The target is the MsgA family virulence protein from Morganellaceae, possibly one domain of it.

Target sequence: MVTIKVRFAGSMKGKLPMGTFDALRNEITKKLSPKYPDLNIDINWGPNADVSISGLGKNEKKTYIEETLEEIWNDGEWMPEMKETEEVEYFDK

Starting nanobody, numbered sequentially along the chain: DVQLVESGGGVVQPGGSLRLSCVASGYTSDLLLIGWYRQAPGKEREKVAHILGSDSIFYADSAKGRFTISRDESKNTVYLQMNSLRPEDTAAYYCRALSAAFNVEYWGQGTLVTVSS

Predicted complex (target, then binder):
């Protein structure tokens, strides 16, 4: 089971659109589940921005996942829109 | 925002060494990736090396075995130690950072490396 751990720094609070964690989880799953069907994605706040990858098998290369993640971060089209109206936002606890 | 400032470029003979520095300032806790790119005249900019997250390091094939990327977190500085330099390493070298904020990247002004006899 491959685990992708993503952390956002506290300085980003209030700067991310509502629903960003869910949208990011969906985008990572969409791009990686064809090759990694048992993907575990852990997105939360932390002291610094970070990404770590664990649980790779001996025949699995970290490079493909890293390149895919960089592509996701270079592309903003999948992100939720910033909303001016009141909406409920859920963060991982 | 983040600012990146490169230094350490210069003129060296083939076989020589240089150490490039990239000092980051601003909201550096937001950075997900920091690394080095280069662009020779008339060529596309290409990745040389990067550090992703806390310790995931990548080297392009052209850099493996000759270049070492490292980080000093106390100085917010990323280094590229370049050994066994060749004329084809002649390029402007740029520091790049990728923010955890999506579709946000930062570039330094570049530092010129010239390898010639």
């Amino acid at each position: 089971m491959v685990t992708i751990k993503v952390r956002f720094a506290g300085s980003m609070k209030g700067k991310l659109p509502m629903g960003t964690f869910d949208a990011l989880r969906n985008e990572i799953t969409k791009k990686l589940s064809p090759k990694y069907p048992d993907l575990n994605i852990d997105i939360n706040w932390g002291p610094n921005a970070d990404v770590s990858i664990s649980g790779l098998g001996k025949n699995e290369k970290k490079t493909y996942i890293e390149e895919t993640l960089e592509e996701i971060w270079n592309d903003g089209e999948w992100m939720p829109e910033m909303k001016e109206t009141e909406e409920v936002e859920y963060f991982d606890k | 925002d983040v600012q990146l400032v490169e230094s350490g470029g210069g003129v060296v003979q083939p076989g020589g060494s240089l150490r490039l520095s990239c000092v980051a300032s601003g909201y550096t806790s937001d950075l997900l990736l920091i690394g080095w790119y280069r662009q020779a005249p008339g060529k596309e900019r290409e990745k040389v090396a990067h550090i992703l997250g806390s310790d995931s390091i990548f080297y392009a094939d052209s850099a493996k075995g000759r270049f070492t990327i490292s980080r000093d977190e106390s100085k917010n500085t990323v280094y590229l130690q370049m050994n066994s330099l060749r004329p084809e390493d002649t390029a402007a070298y740029y520091c790049r950072a990728l923010s955890a904020a999506f579709n946000v990247e930062y570039w330094g002004q570049g530092t010129l490396v010239t390898v010639s006899s």

Every structure below is a computed model, and every verdict on binding comes from how the modelled interfaces score, not from a measurement.

## Mutant 1: Leu32→His

Leu32 sits in the nanobody's first loop, CDR1, and lies against the target's Ala49, Asp50, Val51 and Trp73. The mutation puts a polar ring there. The result is a large predicted loss, and the starting design remains the running best. His32 hydrogen-bonds to the backbone of target Arg7 and touches Phe8, Ala49 and Trp73, but contact with Asp50 and Val51 is gone. The new hydrogen bond probably doesn't repay the loss of a greasy side chain from a largely greasy site.

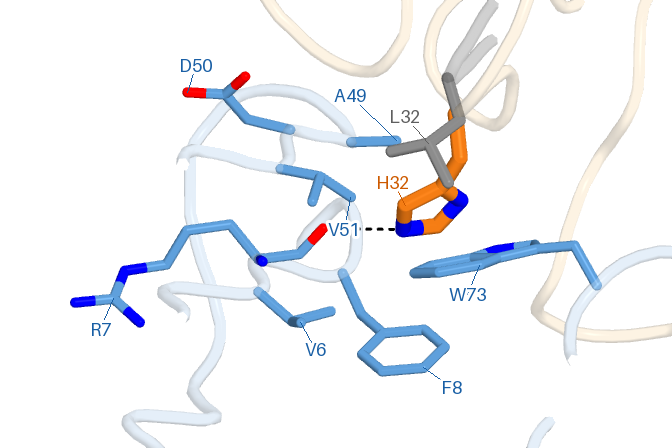
Leu32→His, with the old side chain in gray, the new one in orange and target residues, including Phe8, Ala49, Val51 and Trp73, in blue. Only one of the repeated predictions is pictured each time, with dashes for its possible hydrogen bonds; the text follows the consensus of the predictions, so the two can differ.

## Mutant 2: Leu32→Met, Gly53→Tyr, Leu98→Ile

Three binder positions change together. Leu32 is the CDR1 residue just described; Gly53, in CDR2, only grazes the target's Asp50 and Val51; Leu98, in CDR3, rests on Glu70 and Trp73. This mutant is a far poorer predicted binder, and the running best stands. The model doesn't settle on a reliable placement for the new side chains, so their contacts can't be read. Tyr is much bulkier than Gly and may not fit, but nothing here separates the three mutations.

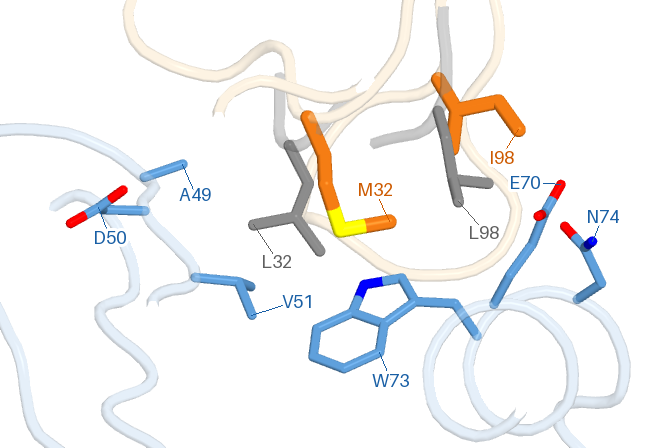
Leu32→Met and Leu98→Ile, shown near target residues Ala49, Asp50, Val51, Glu70, Trp73 and Asn74.

## Mutant 3: Ser99→Asp

Ser99 is a CDR3 residue at the edge of the interface, just within reach of target Trp73. Asp adds a negative charge. By the model, the mutant is much less likely to bind, and it is not carried forward. Asp99 still only brushes Trp73, while neighboring Phe102 loses Thr20 and Asn103 loses Asn74. These small shifts don't fully explain so large a drop; a charge that gains no partner on the target may be part of it.

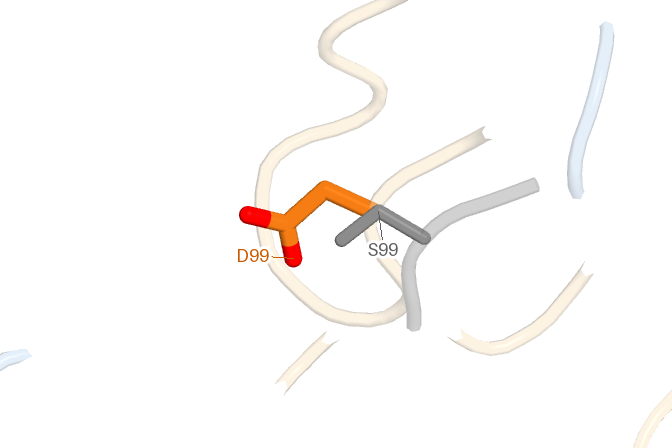
Ser99→Asp, with no target residue close enough to be drawn.

## Mutant 4: Leu52→Phe

Leu52, in CDR2, lies against the target's Glu66. Phe offers a larger, aromatic surface at the same spot. Predicted binding is essentially unchanged, so the running best stays. Phe52 keeps Glu66 and also reaches Leu69. The extra greasy contact is apparently worth little here, perhaps because the site already accommodates either side chain.

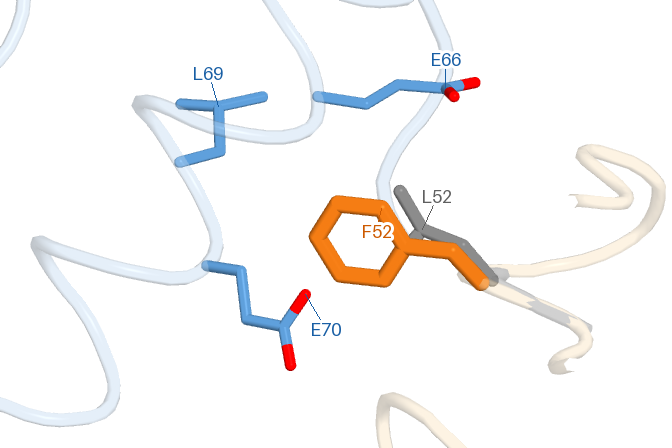
Leu52→Phe, beside target residues Glu66, Leu69 and Glu70.

## Mutant 5: Gly53→Ala, Ser99→Tyr, Glu105→Ala

Gly53 and Ser99 both make only marginal contact with the target, the first at Asp50 and Val51, the second at Trp73. Glu105, also in CDR3, has no lasting contact with it. The combination brings a large predicted loss and is dropped. None of the new side chains is placed reliably. The swap of small Ser99 for a large aromatic ring is one possible cause, but the three mutations can't be told apart.

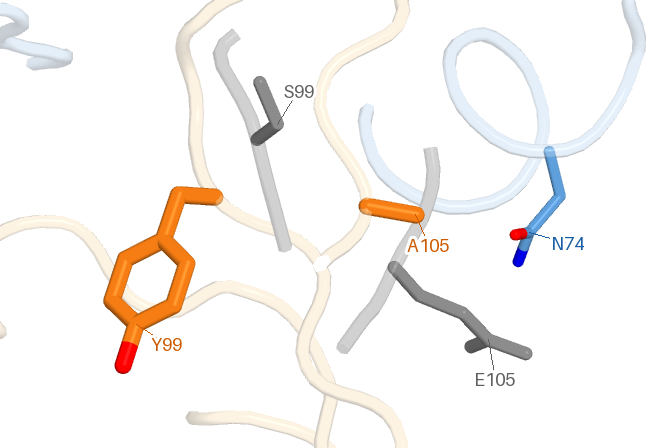
Ser99→Tyr and Glu105→Ala, with target residue Asn74.

## Mutant 6: Ser54→Asn

Ser54, in CDR2, uses its backbone to hydrogen-bond with target Asp50. Asn brings a larger polar side chain. Predicted binding is sharply reduced, and the running best is kept. The side chain of Asn54 now hydrogen-bonds to the backbone of Val51, in place of the original bond to Asp50. Nearby, Leu52 and Ser56 both lose their contacts with Glu66. The larger side chain probably costs the loop more contacts than it adds.

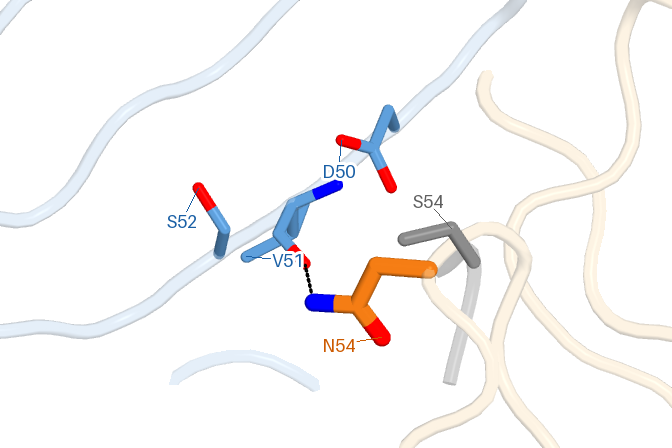
Ser54→Asn, with target residues Asp50, Val51 and Ser52.

## Mutant 7: Asp30→Tyr

Asp30, in CDR1, hydrogen-bonds to the target's Ser11 and lies against Met12. Tyr exchanges its negative charge for a large aromatic ring. The mutant is a poorer predicted binder, and the running best is unchanged. Yet Tyr30 makes more contacts than Asp30 did: it touches Ala9, Ser11 and Met12, and hydrogen-bonds to Lys15 and the backbone of Ser11. What it lacks is a negative charge near the positive Lys15, which may be why the added contacts don't help.

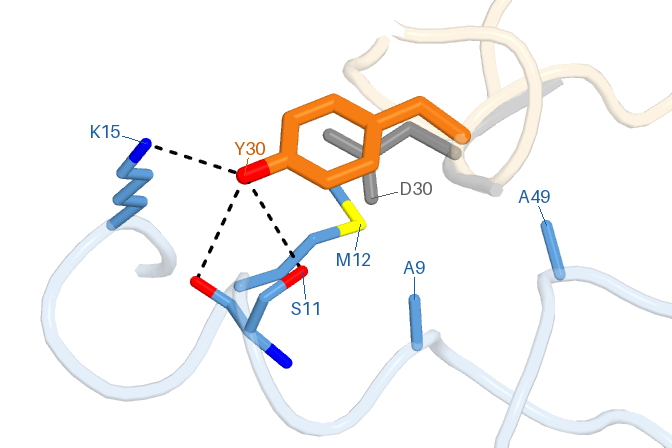
Asp30→Tyr, among target residues Ala9, Ser11, Met12, Lys15 and Ala49.

## Mutant 8: Asp30→Ala

The same residue, with its hydrogen bond to Ser11 and its contact with Met12, is now cut back to a small, neutral side chain. Predicted binding is again reduced, and the mutant is set aside. Ala30 has only glancing contact with Met12 and Ala49. The binder's Tyr27 picks up a hydrogen bond to Ser11, which evidently doesn't make up the difference. This too fits a useful role for the acid.

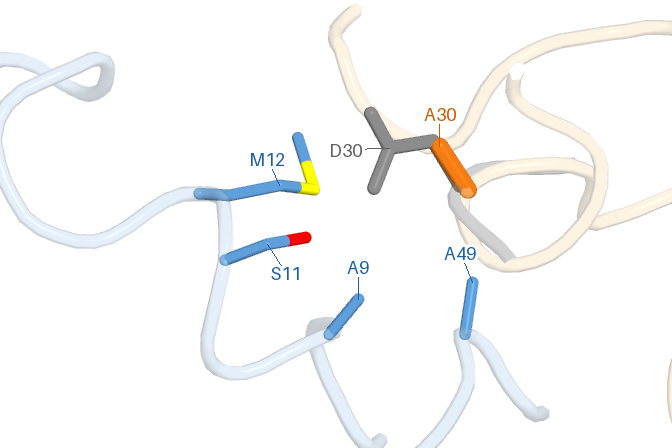
Asp30→Ala, with target residues Ala9, Ser11, Met12 and Ala49.

## Mutant 9: Arg96→His

Arg96, in CDR3, forms a salt bridge with the target's Glu70 and a hydrogen bond to Asn74. His is shorter and less reliably charged. The model sees no real difference in binding, and the running best stays in place. His96 holds on to neither partner. Glu70 still has a salt bridge with the binder's Lys47, which may be why losing the one from Arg96 costs so little.

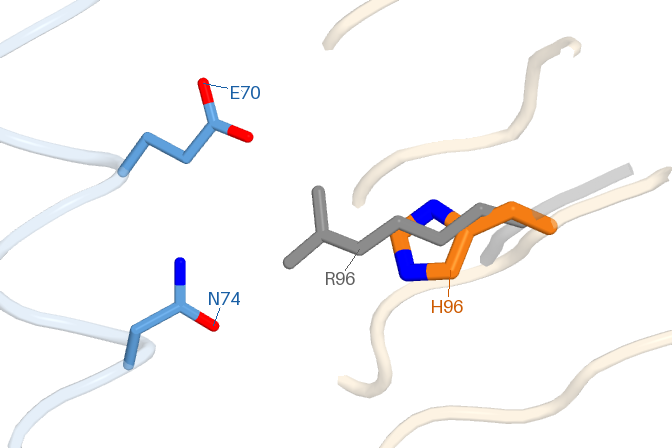
Arg96→His, near target residues Glu70 and Asn74.

## Mutant 10: Leu31→Ile

Leu31, in CDR1, makes only light contact with target Ala49. Ile has the same size and greasiness but branches closer to the backbone. This is a predicted gain, and the mutant becomes the running best. Ile31 meets Ala49 just as lightly as Leu31 did, so the contacts don't explain the improvement. An effect on the loop's own shape is possible, but it is only a guess.

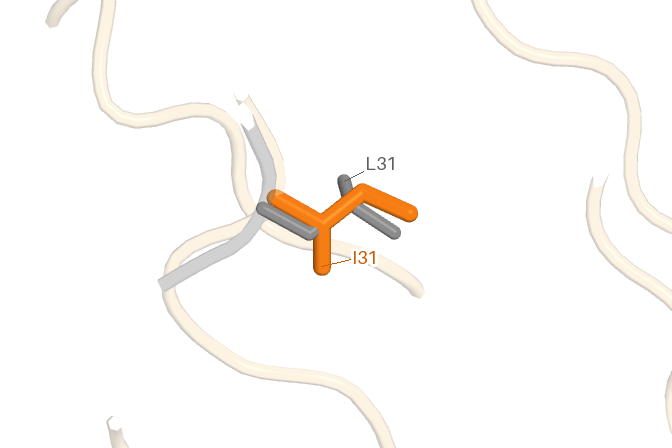
Leu31→Ile, with no target residue close enough to be drawn.

## Mutant 11: Leu52→Phe

This mutation returns, now alongside Ile31. Leu52 still rests on Glu66 of the target. Once more the predicted binding barely moves, and the running best is kept. Phe52 touches Val51, Glu66 and Leu69, a wider footprint than Leu52 has. As before, the added greasy surface seems to bring no clear benefit.

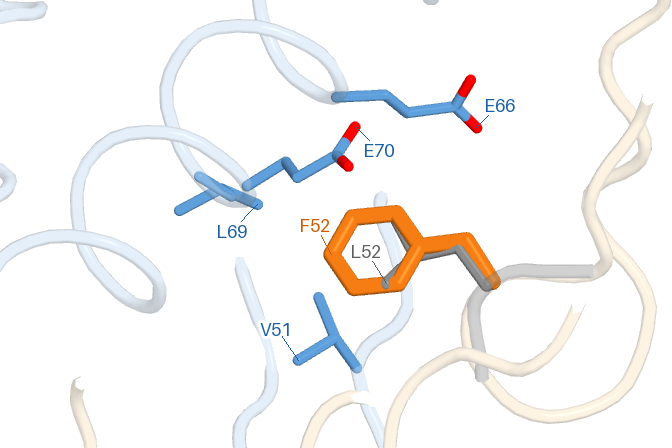
Leu52→Phe in the Ile31 background, with target residues Val51, Glu66, Leu69 and Glu70.

## Mutant 12: Ser29→Asn

Ser29, in CDR1, lies against target Asn48 and pairs backbone to backbone with Ala49. Asn is a somewhat larger polar residue. The mutant scores level with the running best, which is retained. The backbone pairing with Ala49 survives, while the contact with Asn48 is lost. Keeping that pairing may be what keeps the prediction steady.

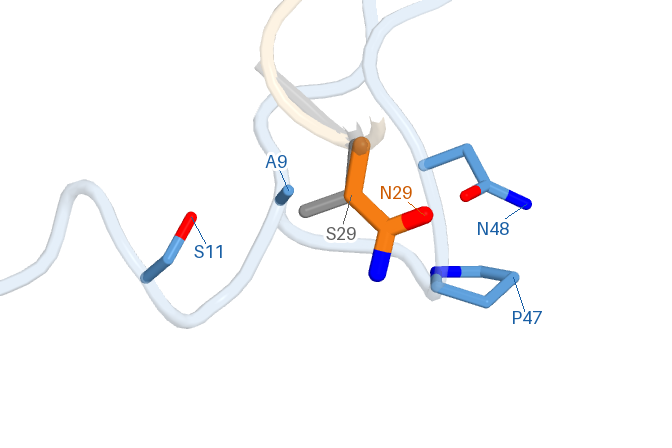
Ser29→Asn, near target residues Ala9, Ser11, Pro47 and Asn48.

## Mutant 13: Asp30→Lys, Leu33→Met, Leu98→Met

Asp30 has its hydrogen bond to Ser11 and its contact with Met12; Leu33, also in CDR1, lies against Glu70; Leu98 now rests on Trp73 alone. All three change at once. The mutant is far less likely to bind, by the model, and goes no further. The new side chains have no dependable placement. Lys30 would put a positive charge near the target's Lys15, a plausible source of repulsion, though the two Met mutations can't be cleared.

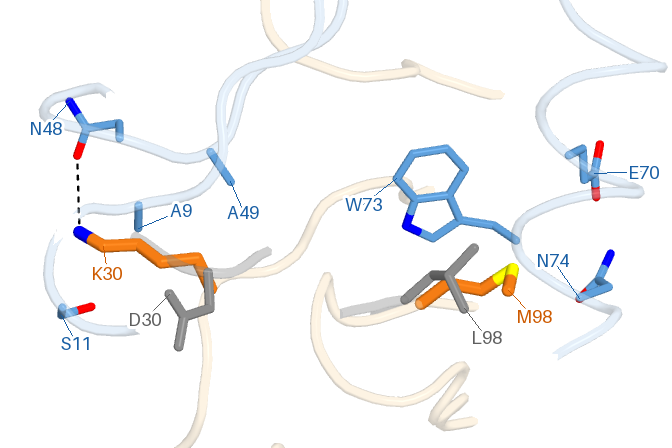
Asp30→Lys and Leu98→Met, with target residues including Ser11, Ala49, Glu70 and Trp73.

## Mutant 14: Ser54→Ala, Leu98→Phe, Ala100→Val

Ser54 contributes its backbone hydrogen bond to Asp50, and Leu98 its contact with Trp73. Ala100, in CDR3, touches Phe8 and hydrogen-bonds through its backbone to Trp73. Changing all three gives a large predicted loss, and the running best holds. Again the model can't place the new side chains with confidence. Phe98 and Val100 both add bulk near Trp73, which may crowd the site, but the blame can't be assigned.

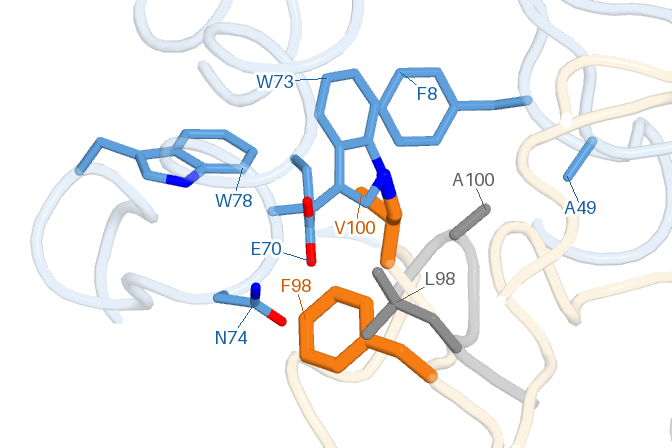
Leu98→Phe and Ala100→Val, with target residues including Phe8, Glu70, Trp73 and Trp78.

## Mutant 15: Leu32→Phe

Leu32 still touches Ala49, Asp50, Val51 and Trp73. Phe keeps the site greasy but is larger and flat. Predicted binding falls steeply, and the mutant is not adopted. Phe32 keeps Val51 and Trp73 but loses Ala49 and Asp50. Greasiness alone therefore seems insufficient; the size and shape of Leu probably matter as well.

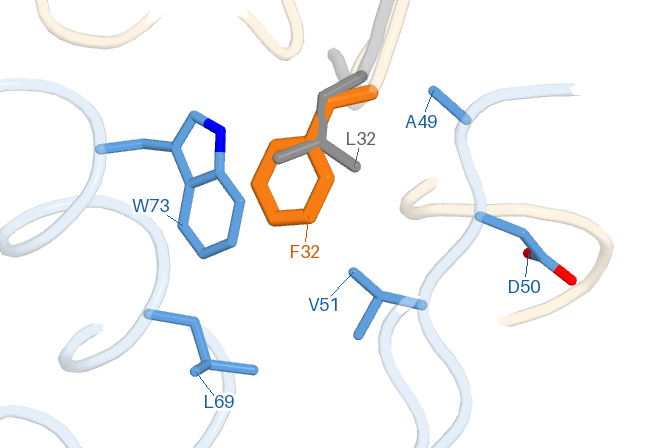
Leu32→Phe, among target residues Ala49, Asp50, Val51, Leu69 and Trp73.

## Mutant 16: Asp30→Glu

Asp30 again starts from its hydrogen bond to Ser11 and its contact with Met12. Glu keeps the negative charge on a slightly longer side chain. The mutant is a better predicted binder and becomes the running best, carrying Glu30 with Ile31. Glu30 retains both earlier contacts and adds a salt bridge with target Lys15. The longer acid probably gains by reaching that positive charge.

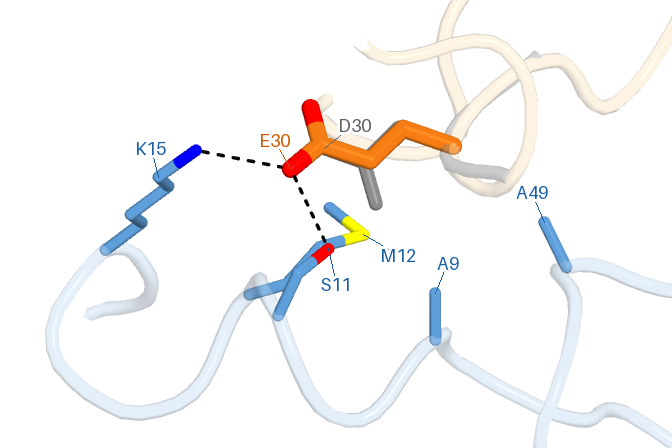
Asp30→Glu, with target residues Ala9, Ser11, Met12, Lys15 and Ala49.

## Mutant 17: Ser29→Asn, Ala101→Tyr, Asn103→Gly

Ser29 touches Asn48 and pairs with the backbone of Ala49. Ala101, in CDR3, just reaches Met12 and Leu16. Asn103, also in CDR3, pairs backbone to backbone with Trp73 and lies against Asn74. With all three changed, predicted binding improves again, and this mutant is the new running best. Asn29 adds a hydrogen bond to Ser11, Tyr101 spreads over Met12, Lys15 and Leu16, and Gly103 keeps its backbone pairing. The salt bridge between Glu30 and Lys15 disappears. Tyr101's larger contact surface is a likely contributor, but the gain belongs to the set.

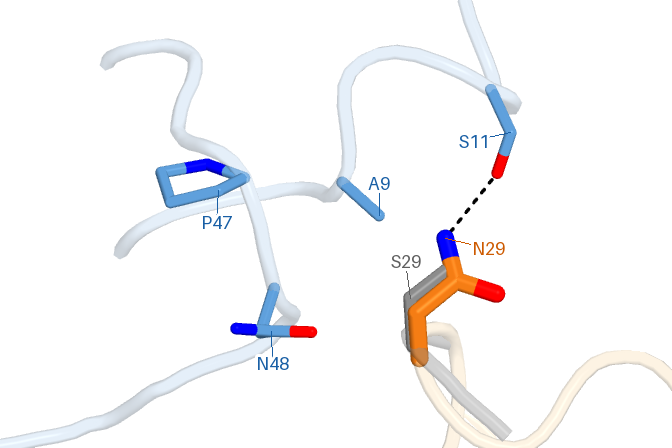
Ser29→Asn in the triple mutant, near target residues Ala9, Ser11, Pro47 and Asn48.

## Mutant 18: Ser54→Val

Ser54 still holds Asp50 through its backbone. Val replaces its small polar side chain with a greasy, branched one. Predicted binding is about the same, so the running best remains. Val54 makes the same backbone hydrogen bond to Asp50. That shared bond is probably why the change of side chain matters so little.

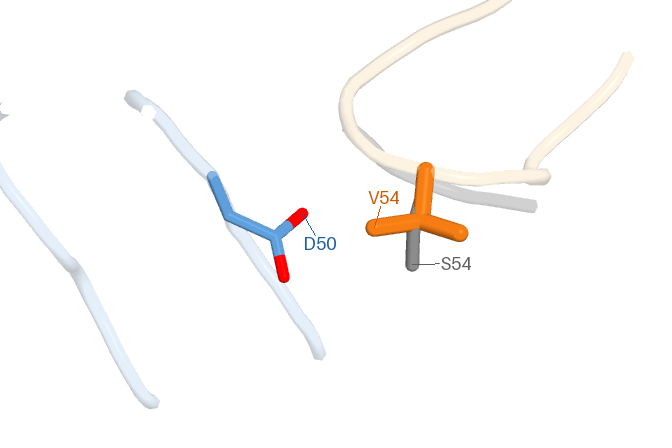
Ser54→Val, beside target residue Asp50.

## Mutant 19: Asn29→Tyr, Ile31→Arg, Ser99→Val

Asn29 hydrogen-bonds to Ser11, touches Asn48 and pairs with the backbone of Ala49. Ile31 and Ser99 make only slight contact, with Ala49 and Trp73 respectively. Replacing all three yields a far poorer predicted binder, and the running best is kept. The new side chains aren't placed reliably. Arg31 puts a charge where a greasy residue sat, a possible problem, but the mutations can't be separated.

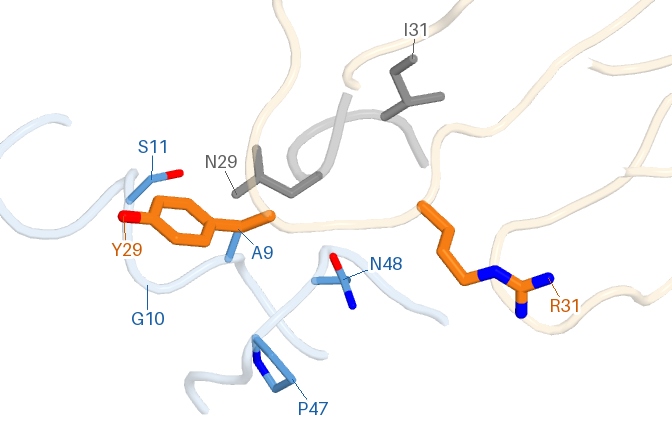
Asn29→Tyr and Ile31→Arg, laid onto the earlier design's pose, with target residues Ala9, Gly10, Ser11, Pro47 and Asn48.

## The best design

Mutant 17 finishes as the overall best, a large predicted gain over the starting design. It carries Asn29, Glu30, Ile31, Tyr101 and Gly103.

Final nanobody sequence: DVQLVESGGGVVQPGGSLRLSCVASGYTNEILLIGWYRQAPGKEREKVAHILGSDSIFYADSAKGRFTISRDESKNTVYLQMNSLRPEDTAAYYCRALSAYFGVEYWGQGTLVTVSS

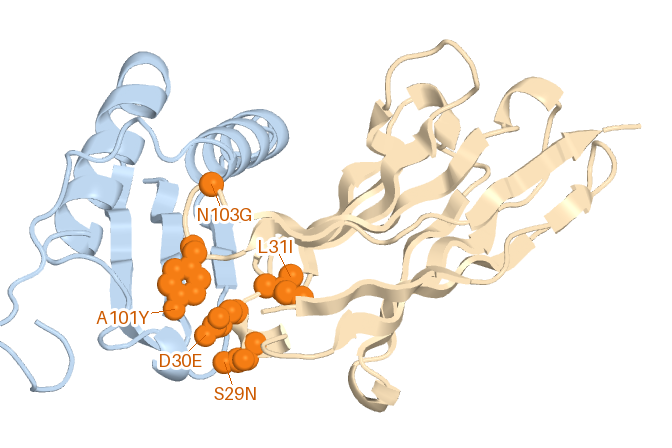
The whole final complex, with the target in pale blue, the binder in pale orange and the side chains that differ from the start as orange spheres.

## What this target wants from a binder

The predictions favor a greasy, well-fitted center with an acid at its edge. Binder position 32 is the most demanding: Leu sits against Ala49, Asp50, Val51 and Trp73, and both His and Phe bring large predicted losses when tried alone. Phe102, never mutated, fills the neighboring greasy patch of Phe8, Leu24, Trp73 and Trp78, and is sensibly left alone.

Position 30 favors an acid near Ser11 and Lys15. Glu does better than Asp, while neutral Tyr and Ala do worse; Lys appears only in a failed combination. The salt bridge to Lys15 isn't essential, since the final model lacks it. Position 31 favors Ile over Leu, for reasons the contacts don't show.

At position 101, a large aromatic residue looks promising over Met12, Lys15 and Leu16, and Gly is acceptable at 103, where the backbone pairs with Trp73. Both arrived together with Asn29, which made no difference alone in an earlier background, so their separate values remain open.

At position 54, what seems to matter is the backbone hydrogen bond to Asp50: Val keeps it and holds level, while Asn loses it and fares far worse. Positions 52 and 96 are more forgiving, as Phe and His respectively change little. A negative charge at position 99 is best avoided. Changes at 33, 53, 98 and 100 appear only in combinations that fail, which is reason for caution there but not proof against any one of them.